Binder design against UPF0260 protein DFR28_101647

The target is UPF0260 protein DFR28_101647 from Gammaproteobacteria.

Target sequence: MNNSTPYWETKSLFEMSLQEWESLCDGCAKCCLSQLQDDETEQLVFTDVACDLLDDNTCRCTDYENRSVRVPRCVTMTPDNVHEAAEFAPPSCAYRLVLQGQPLADWHHLVSGSVATVHERGKSVRHRVRFEREVDEDSLQDYIVEWPAEAS

Starting minibinder sequence: NEAELELEMPFETASRVRMHALKLIRSVDVEKSPDDEEEAKKAIRERYGDRIKEFGLNDKEVRVFLMNAHVYMKVALMFKSHGGKLRLRR

Structure prediction before any mutation:
């Protein structure tokens, strides 16, 4: 008997195995971008300035094992922090969508069957960033960009 | 929309257009801007059109320019209104 209901529609994030959890990441790499927050309104904006550890071709961290030690501001989505951490993720982030009871995007590799669609559809940061080593931290407001809305 | 149009440009082209928009906004005394994005872009085009033409942008580049000018104008007004309190979050 074929059970066609996907795990991300039937399990809570806390019920997922590590493999299931890690498979939810869409590989967009927007979580590796510097973000700025307005002190008064708490509104968040993204930049096009990426963590120095990001490989902007693969959209993967080049030192995943040590990322939190080498980059103290790195926030890894875990079951323990996901409710807070998802608020700093883009609207299209799979962890955010699952928390909201929303479907994964049609370009997500678990839906499309291909890890390439996130890049082919222009939903990742691939080749669209500069790196922290190139930018003075006090100048980050000069690198604010509007990334396209993913949910619509 | 203009964010998607920007992504269709080569990154170097998009970056240069964005830099021109930043240069314009830094050179002017920003006092207020309409909250509505389309009205804000229209006001920028009307007020600074001659200076915008000096950058030699094609029609698509002007649209991306105006989107970015609007973004940087909002940032400039934020600094003016409450002391420039954008904090690095990530």
């Amino acid at each position: 008997m074929n059970n066609s209901t996907p795990y991300w529609e039937t399990k809570s994030l806390f019920e997922m195995s590590l493999q299931e959890w890690e498979s939810l990441c869409d590989g967009c790499a927007k979580c590796c971008l510097s973000q700025l927050q307005d002190d008064e309104t708490e509104q968040l904006v993204f930049t096009d300035v990426a963590c120095d550890l990001l490989d902007d071709n693969t959209c993967r961290c080049t030192d995943y094992e040590n990322r939190s030690v080498r980059v103290p501001r790195c926030v890894t989505m875990t079951p323990d922090n996901v409710h807070e951490a998802a608020e700093f993720a883009p609207p299209s982030c799979a962890y955010r969508l699952v928390l909201q009871g929303q479907p994964l995007a049609d370009w997500h590799h678990l839906v499309s069957g291909s890890v390439a669609t996130v890049h082919e559809r222009g939903k990742s940061v691939r080749h669209r960033v500069r790196f922290e080593r190139e930018v003075d931290e006090d100048s980050l407001q000069d690198y604010i960009v509007e990334w396209p809305a993913e949910a619509s | 929309n203009e964010a998607e149009l920007e992504l269709e440009m080569p990154f170097e082209t998009a970056s240069r257009v964005r830099m021109h928009a930043l240069k314009l906004i830094r050179s002017v005394d920003v006092e207020k801007s309409p909250d509505d994005e389309e009205e804000a872009k229209k006001a920028i085009r009307e007020r600074y059109g001659d200076r915008i033409k000096e950058f030699g942008l094609n029609d698509k580049e002007v649209r991306v320019f105006l989107m970015n000018a609007h973004v940087y104008m909002k940032v400039a007004l934020m600094f003016k209104s409450h002391g420039g309190k954008l904090r690095l979050r990530r």

All structures and binding outcomes described here are computational predictions, and none comes from an assay.

The first candidate changes binder phenylalanine 11 to alanine, and it underperforms the starting sequence by a wide margin in silico. In helix 2, Phe11 rests against the target's Arg128, Val129 and Arg130, whereas with alanine the binder cannot be placed reliably. Arginine has a long hydrocarbon stem that suits a flat aromatic ring, and a methyl group probably covers too little of that surface. The starting design remains the parent sequence.

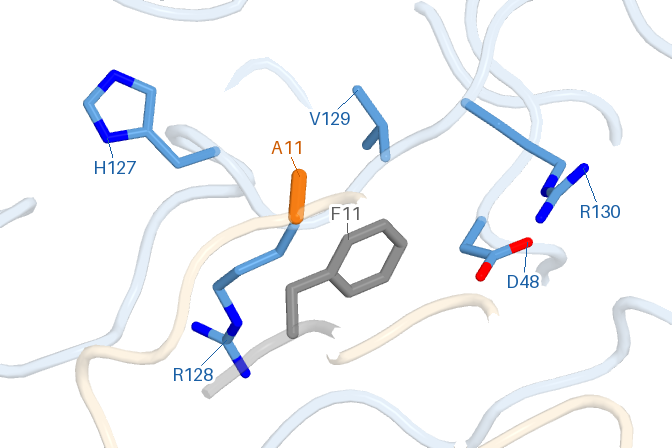
Phenylalanine 11 to alanine beside target Arg128, Val129 and Arg130, with the old side chain in gray, the new one in orange and target residues in blue. Only one of the repeated predictions is pictured each time, with dashes for its possible hydrogen bonds; the text follows the consensus of the predictions, so the two can differ.

Changing glutamate 4 to aspartate, arginine 18 to methionine and methionine 78 to phenylalanine is expected to hurt badly. In the parent sequence, Glu4 has no lasting contact, Met78 touches target Asp38, and Arg18 forms a salt bridge with target Asp48 while lying against Val145. The candidate has no dependable bound structure. Losing the salt bridge is a plausible cause, but the three substitutions cannot be separated, and none is kept.

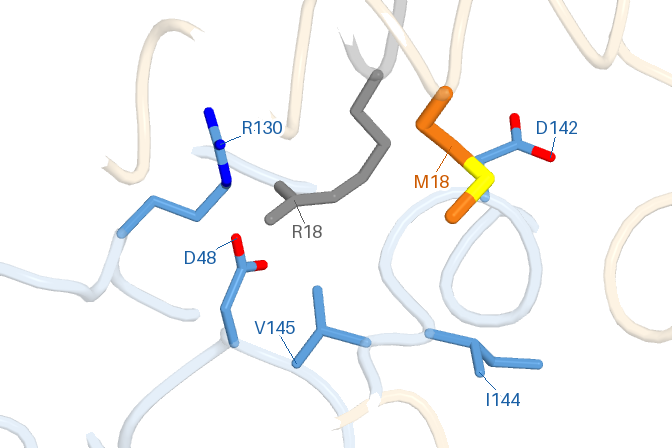
Arginine 18 to methionine, overlaid on the parent's pose, near target Asp48, Arg130 and Val145.

With glutamate 4 to tyrosine, glycine 83 to lysine and leucine 88 to arginine, the binder outperforms the parent sequence in silico. Tyr4 gives helix 1 new hydrogen bonds to the target's Lys123 and Glu150, and its ring lies against Pro148. In the binder's C-terminal tail, Leu88 simply touches target Arg73 and Glu137. Arg88 stays against both, hydrogen-bonds to Ser34 and forms salt bridges with Glu132 and Glu137, which may offset the nearby positive charge of Arg73. Position 83 has no stable contact before or after. The gain belongs to the set, and all three substitutions enter the parent sequence.

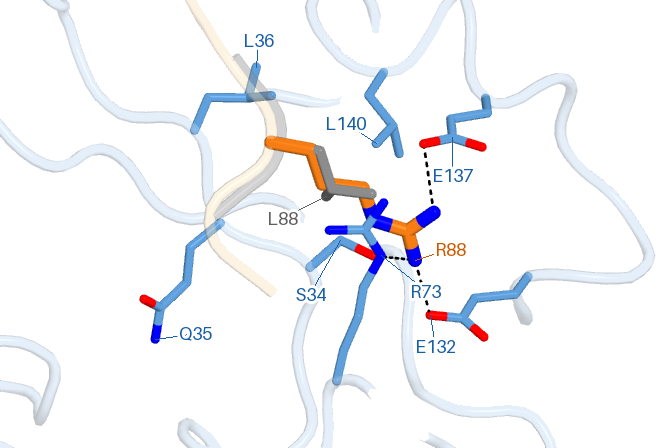
Leucine 88 to arginine among target Ser34, Arg73, Glu132 and Glu137.

The next candidate combines leucine 22 to asparagine, histidine 82 to asparagine and leucine 86 to serine, and it performs about as well as the parent sequence in silico. Position 22 trades packing against target Asp142 for a hydrogen bond to it. Asn82 loses the histidine's contact with target Glu40, and Ser86 only grazes the region where leucine meets target Leu36 and Asp38. Binder Lys85 also loses its backbone hydrogen bond to target Asp39. These contacts may matter little, or gains and losses may cancel. The parent sequence is unchanged.

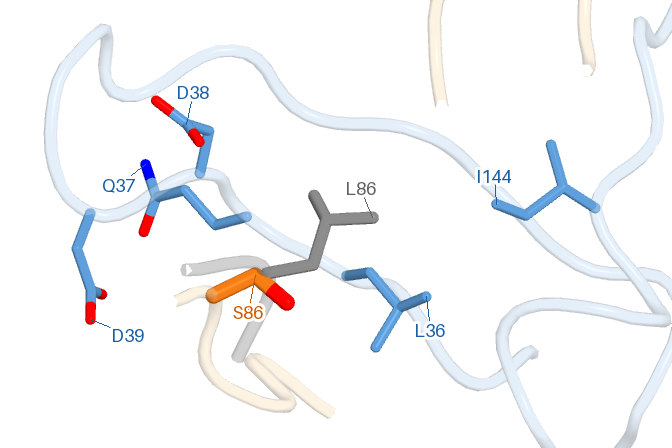
Leucine 86 to serine next to target Leu36, Gln37, Asp38 and Asp39.

Substituting glutamate 6 to isoleucine along with glutamate 37 to aspartate is expected to hurt severely. The binder's Glu6 hydrogen-bonds to target Arg128 through its backbone, and its Glu37, in helix 3, sits near the similarly charged target Glu146. No trustworthy complex emerges for the candidate, which is dropped. The contacts do not explain this, since isoleucine has the same backbone groups and aspartate the same charge.

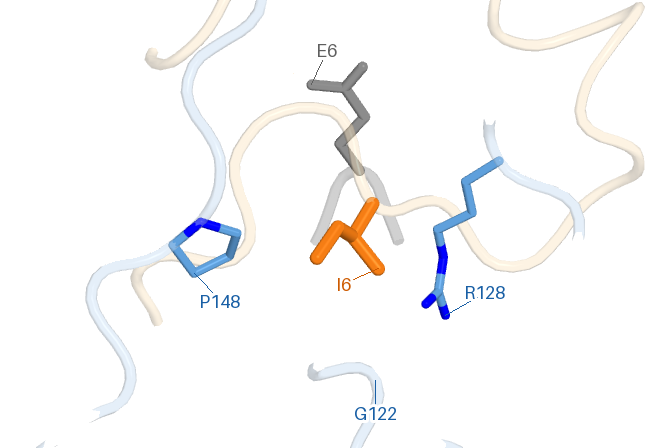
Glutamate 6 to isoleucine near target Gly122, Arg128 and Pro148.

Alanine 3 to leucine, paired with arginine 90 to histidine, also underperforms heavily in silico. Ala3 fits against the target's Pro148, while Arg90 lies along target Gln35 and pairs with it backbone to backbone. After the substitutions, the binder's position is uncertain. Leucine may crowd the proline, or histidine may fit poorly at the tail's tip, but neither is tested alone. Both are discarded.

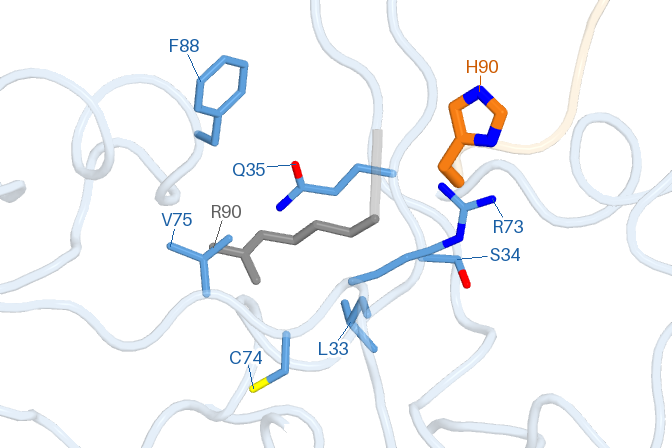
Arginine 90 to histidine, overlaid on the parent's pose, near target Ser34, Gln35 and Arg73.

On its own, leucine 22 to tyrosine is expected to hurt a great deal. The tyrosine keeps the leucine's contact with target Asp142 and adds a hydrogen bond to the backbone of Ile144. Binder Lys74 even gains a salt bridge with target Glu146. In helix 1, however, Ala3 leaves target Pro148 and Tyr4 leaves target Lys123. The bulky ring may change how the binder sits, which would fit the apparent tolerance of the smaller asparagine here. Leu22 stays.

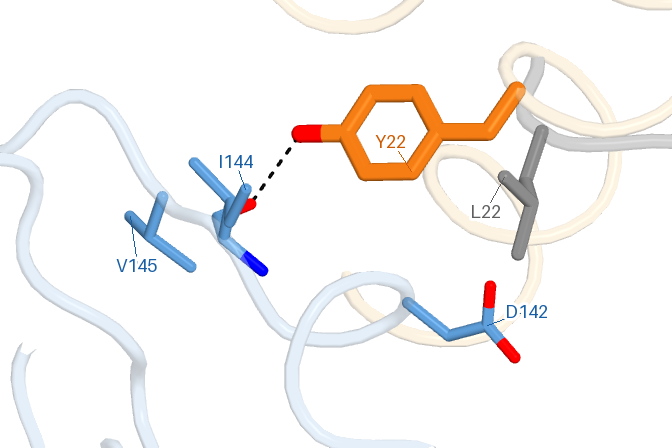
Leucine 22 to tyrosine beside target Asp142, Ile144 and Val145.

A candidate carrying leucine 7 to tyrosine, serine 15 to tryptophan and arginine 18 to asparagine falls far below the parent sequence in silico. Leu7 normally nestles among the target's Gly122, Arg128 and Pro148, Ser15 hydrogen-bonds to Arg130, and Arg18 pairs with Asp48. The candidate yields no reliable binding mode and is set aside. Crowding by the larger rings and removal of the charge could each contribute.

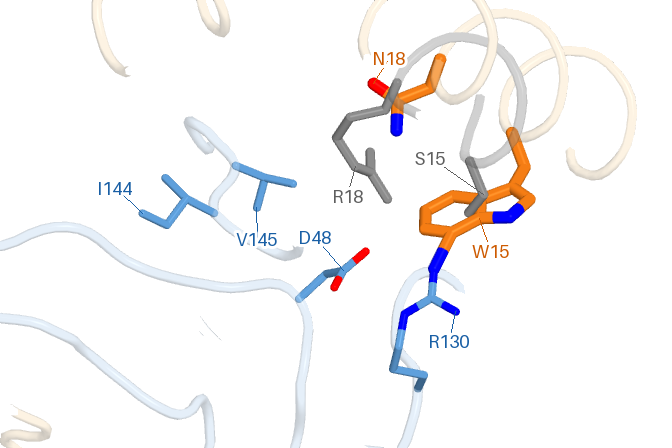
Arginine 18 to asparagine and serine 15 to tryptophan near target Asp48, Arg130 and Val145.

Leucine 7 to isoleucine, phenylalanine 11 to aspartate and arginine 90 to glutamate together are expected to hurt greatly. They alter both hydrophobic residues that lie against target Arg128, plus the tail's contact with target Gln35, and the complex can no longer be modelled with confidence. Aspartate could in principle pair with the target's arginines, but it lacks the ring's broad surface. Given the alanine result, that loss may be enough to explain the outcome. Nothing is carried forward.

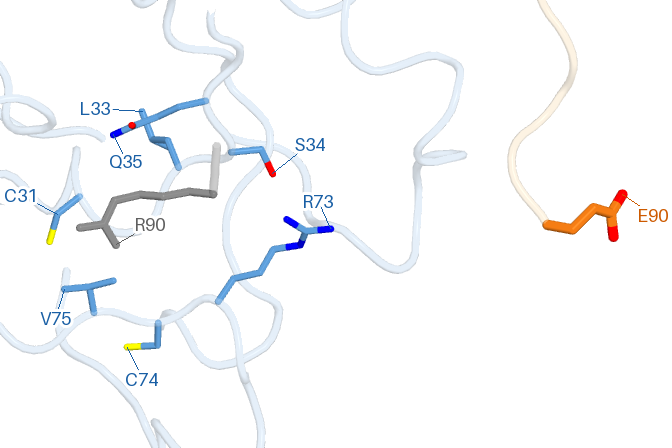
Arginine 90 to glutamate, overlaid on the parent's pose, near target Ser34, Gln35 and Arg73.

The combination of phenylalanine 11 to serine and valine 71 to isoleucine underperforms sharply in silico. Val71, in helix 4, touches target Glu146, and isoleucine is only a little larger. Serine removes the ring from the target's Arg128 to Arg130 stretch, and again no credible bound arrangement results. Position 11 is the likelier cause, so this says little about position 71. The parent sequence stands.

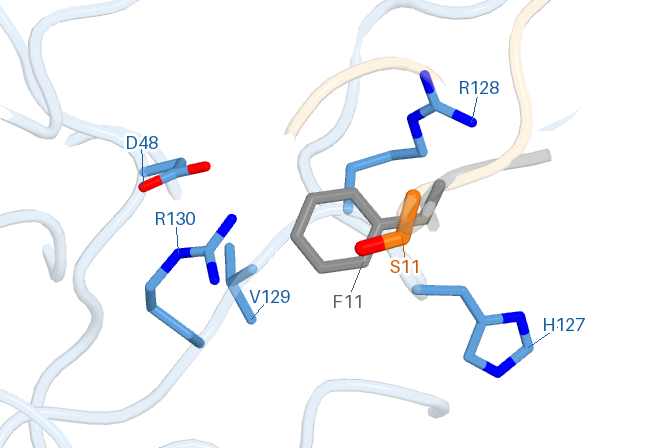
Phenylalanine 11 to serine, overlaid on the parent's pose, beside target Arg128, Val129 and Arg130.

For leucine 7 to glutamine with phenylalanine 11 to glutamate, the expected effect is strongly harmful. Both substitutions put polar groups where nonpolar side chains cover target Arg128 and its neighbors, and the binder finds no well-defined placement. This patch seems to need hydrophobic cover more than an opposite charge. Neither substitution is retained.

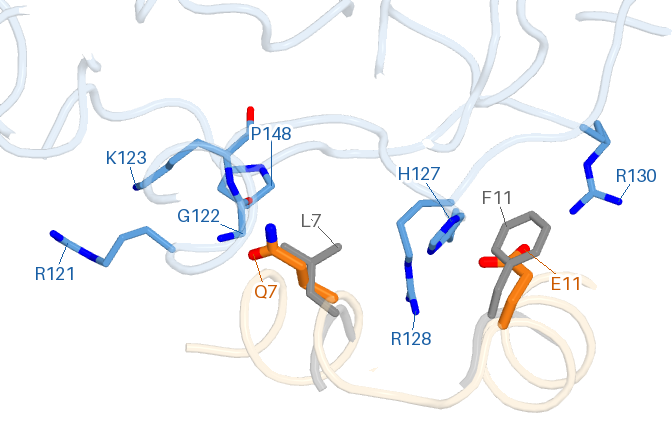
Leucine 7 to glutamine and phenylalanine 11 to glutamate, overlaid on the parent's pose, near target Gly122, Arg128, Arg130 and Pro148.

Changing arginine 18 to glutamate, leucine 86 to tyrosine and arginine 87 to lysine gives a candidate that greatly underperforms in silico. Position 18 abandons target Asp48 for a salt bridge with Arg128, and the binder shifts, losing the contacts of Ala3 and Tyr4 with target Pro148 and Lys123. Tyr86 reaches further than leucine, to target Val45 and Ile144. Lys87 keeps the backbone pairing with target Gln37 but loses the arginine's salt bridge to Asp39. Charge reversal beside Asp48 could drive the shift, though it is not isolated. The candidate is not adopted.

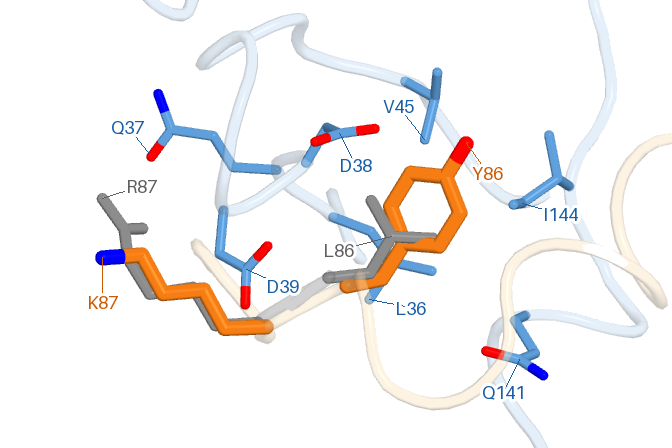
Leucine 86 to tyrosine and arginine 87 to lysine along target Leu36, Gln37, Asp38 and Asp39.

Leucine 7 to phenylalanine together with leucine 86 to arginine is expected to hurt. Phe7 still meets the target's Gly122 and Arg128 but no longer Pro148, and binder Phe11 slips off target Arg130. Arg86 gives up the leucine's packing against target Leu36 and Asp38 and only brushes Gln37 and Asp39. A ring at position 7 may disturb the fit around Arg128, although either substitution could be responsible. Both leucines remain.

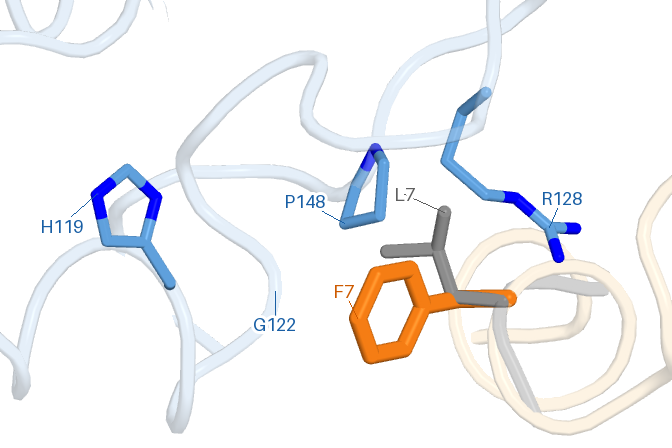
Leucine 7 to phenylalanine near target Gly122, Arg128 and Pro148.

The single substitution leucine 86 to isoleucine outperforms the parent sequence in silico. Isoleucine keeps the contact with target Asp38 but loses the packing against Leu36. Nearby, binder His82 now lies against Asp38 and hydrogen-bonds to it, and binder Glu37 is no longer close to the negative charge of target Glu146. The benefit may therefore be indirect, with the β-branched side chain adjusting how the tail lies. Ile86 joins the parent sequence.

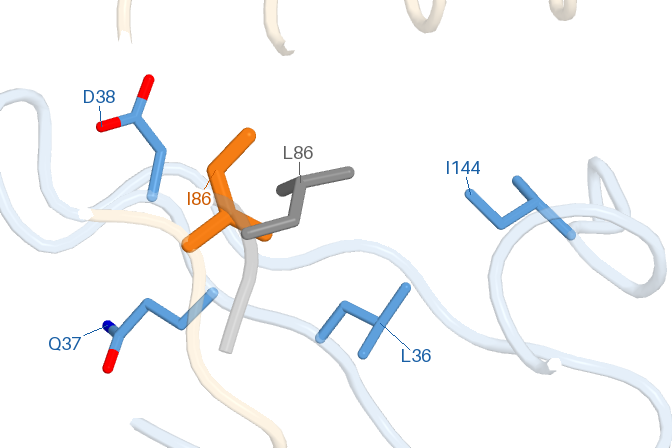
Leucine 86 to isoleucine beside target Leu36, Gln37 and Asp38.

In helix 4, methionine 67 to arginine with valine 71 to phenylalanine is expected to help. Met67 hardly reaches target Glu146, whereas Arg67 forms a salt bridge with it and hydrogen-bonds to its backbone. Val71 touches only Glu146, while Phe71 spreads across Ile144, Val145 and Glu146. Binder Arg18 and Arg26 gain hydrogen bonds to the backbone of target Asp142 and Gln141, respectively, although Tyr4 loses target Pro148 and Glu150. Complementary charge and broader hydrophobic cover both plausibly contribute, and both substitutions are carried forward.

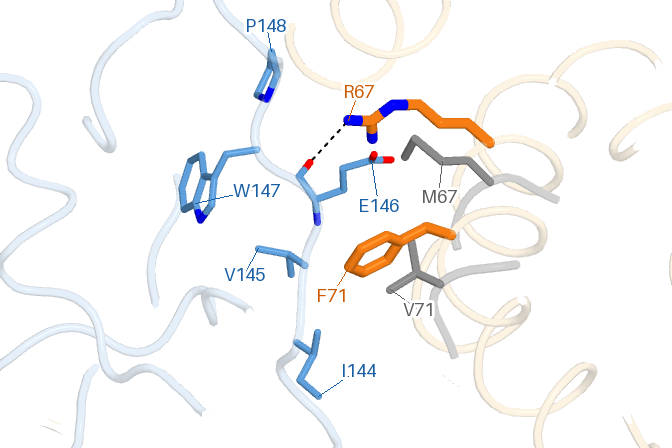
Valine 71 to phenylalanine and methionine 67 to arginine against target Ile144, Val145 and Glu146.

Arginine 26 to asparagine is expected to make little difference. The shorter, neutral side chain loses both the salt bridge to target Asp142 and the hydrogen bond to Gln141, with nothing in their place. Those interactions apparently add little, perhaps because water competes well for such polar groups. The parent sequence keeps Arg26.

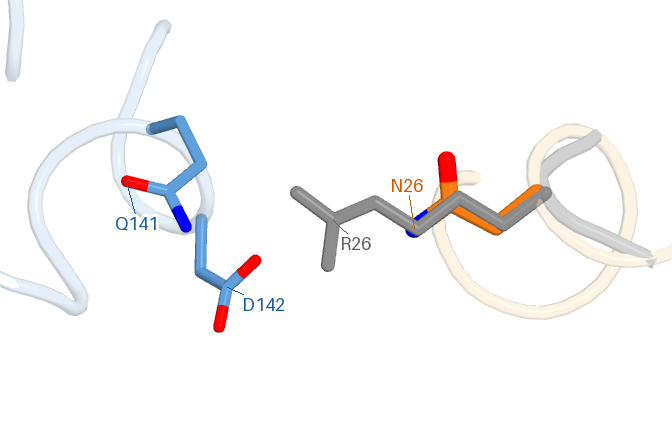
Arginine 26 to asparagine near target Gln141 and Asp142.

A candidate with valine 75 to methionine and isoleucine 86 to arginine comes out about level with the parent sequence in silico. Met75 touches target Ile144 just as valine does. Arg86 lies along target Leu36, Gln37 and Asp38, where isoleucine makes only light contact in this parent's model, but binder Lys74 loses its salt bridge to target Glu146. The effects may be small or may offset each other, and neither substitution is kept.

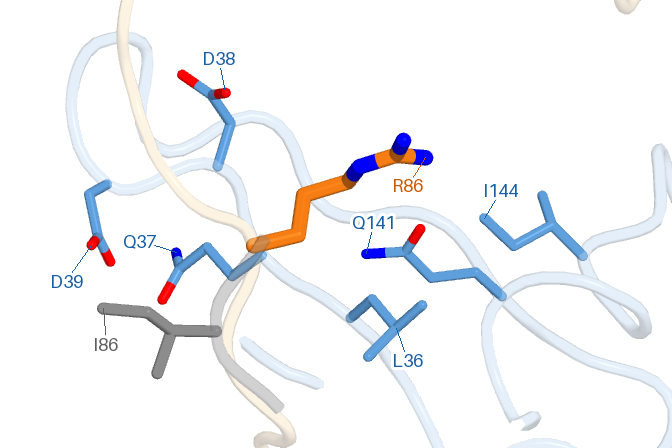
Isoleucine 86 to arginine along target Leu36, Gln37 and Asp38.

The best design overall carries Tyr4, Arg67, Phe71, Lys83, Ile86 and Arg88. It far outperforms the starting sequence in silico, and its interface is predicted with confidence.

Final sequence: NEAYLELEMPFETASRVRMHALKLIRSVDVEKSPDDEEEAKKAIRERYGDRIKEFGLNDKEVRVFLRNAHFYMKVALMFKSHKGKIRRRR

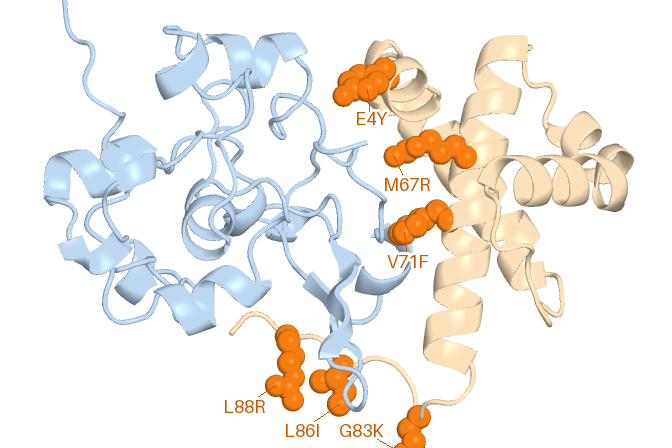
The whole final complex, with the target in pale blue, the binder in pale orange and side chains that differ from the start as orange spheres.

The predictions favor a binder that covers the target's Arg128 to Arg130 stretch with hydrophobic side chains. Phe11 has the clearest support, since every small, polar or acidic replacement tried fares badly. Leu7 beside it, Ser15 at target Arg130 and the positive Arg18 at target Asp48 also look worth keeping, though they change only alongside other substitutions. Tyrosine at position 4, part of a favorable set, adds a hydrogen bond to target Lys123.

Along the target's Ile144 to Glu146, the predictions favor an aromatic ring at binder position 71 together with arginine at 67, flanked by Tyr72, Lys74 and Val75. In the tail they prefer isoleucine to leucine at 86, with His82 meeting target Asp38, while the contacts of Arg88 are not a steady feature of the final model. The salt bridge at position 26 appears dispensable. The main things to avoid are removing the ring at 11, placing a bulky tyrosine at 22 and, less certainly, losing the positive charge at 18.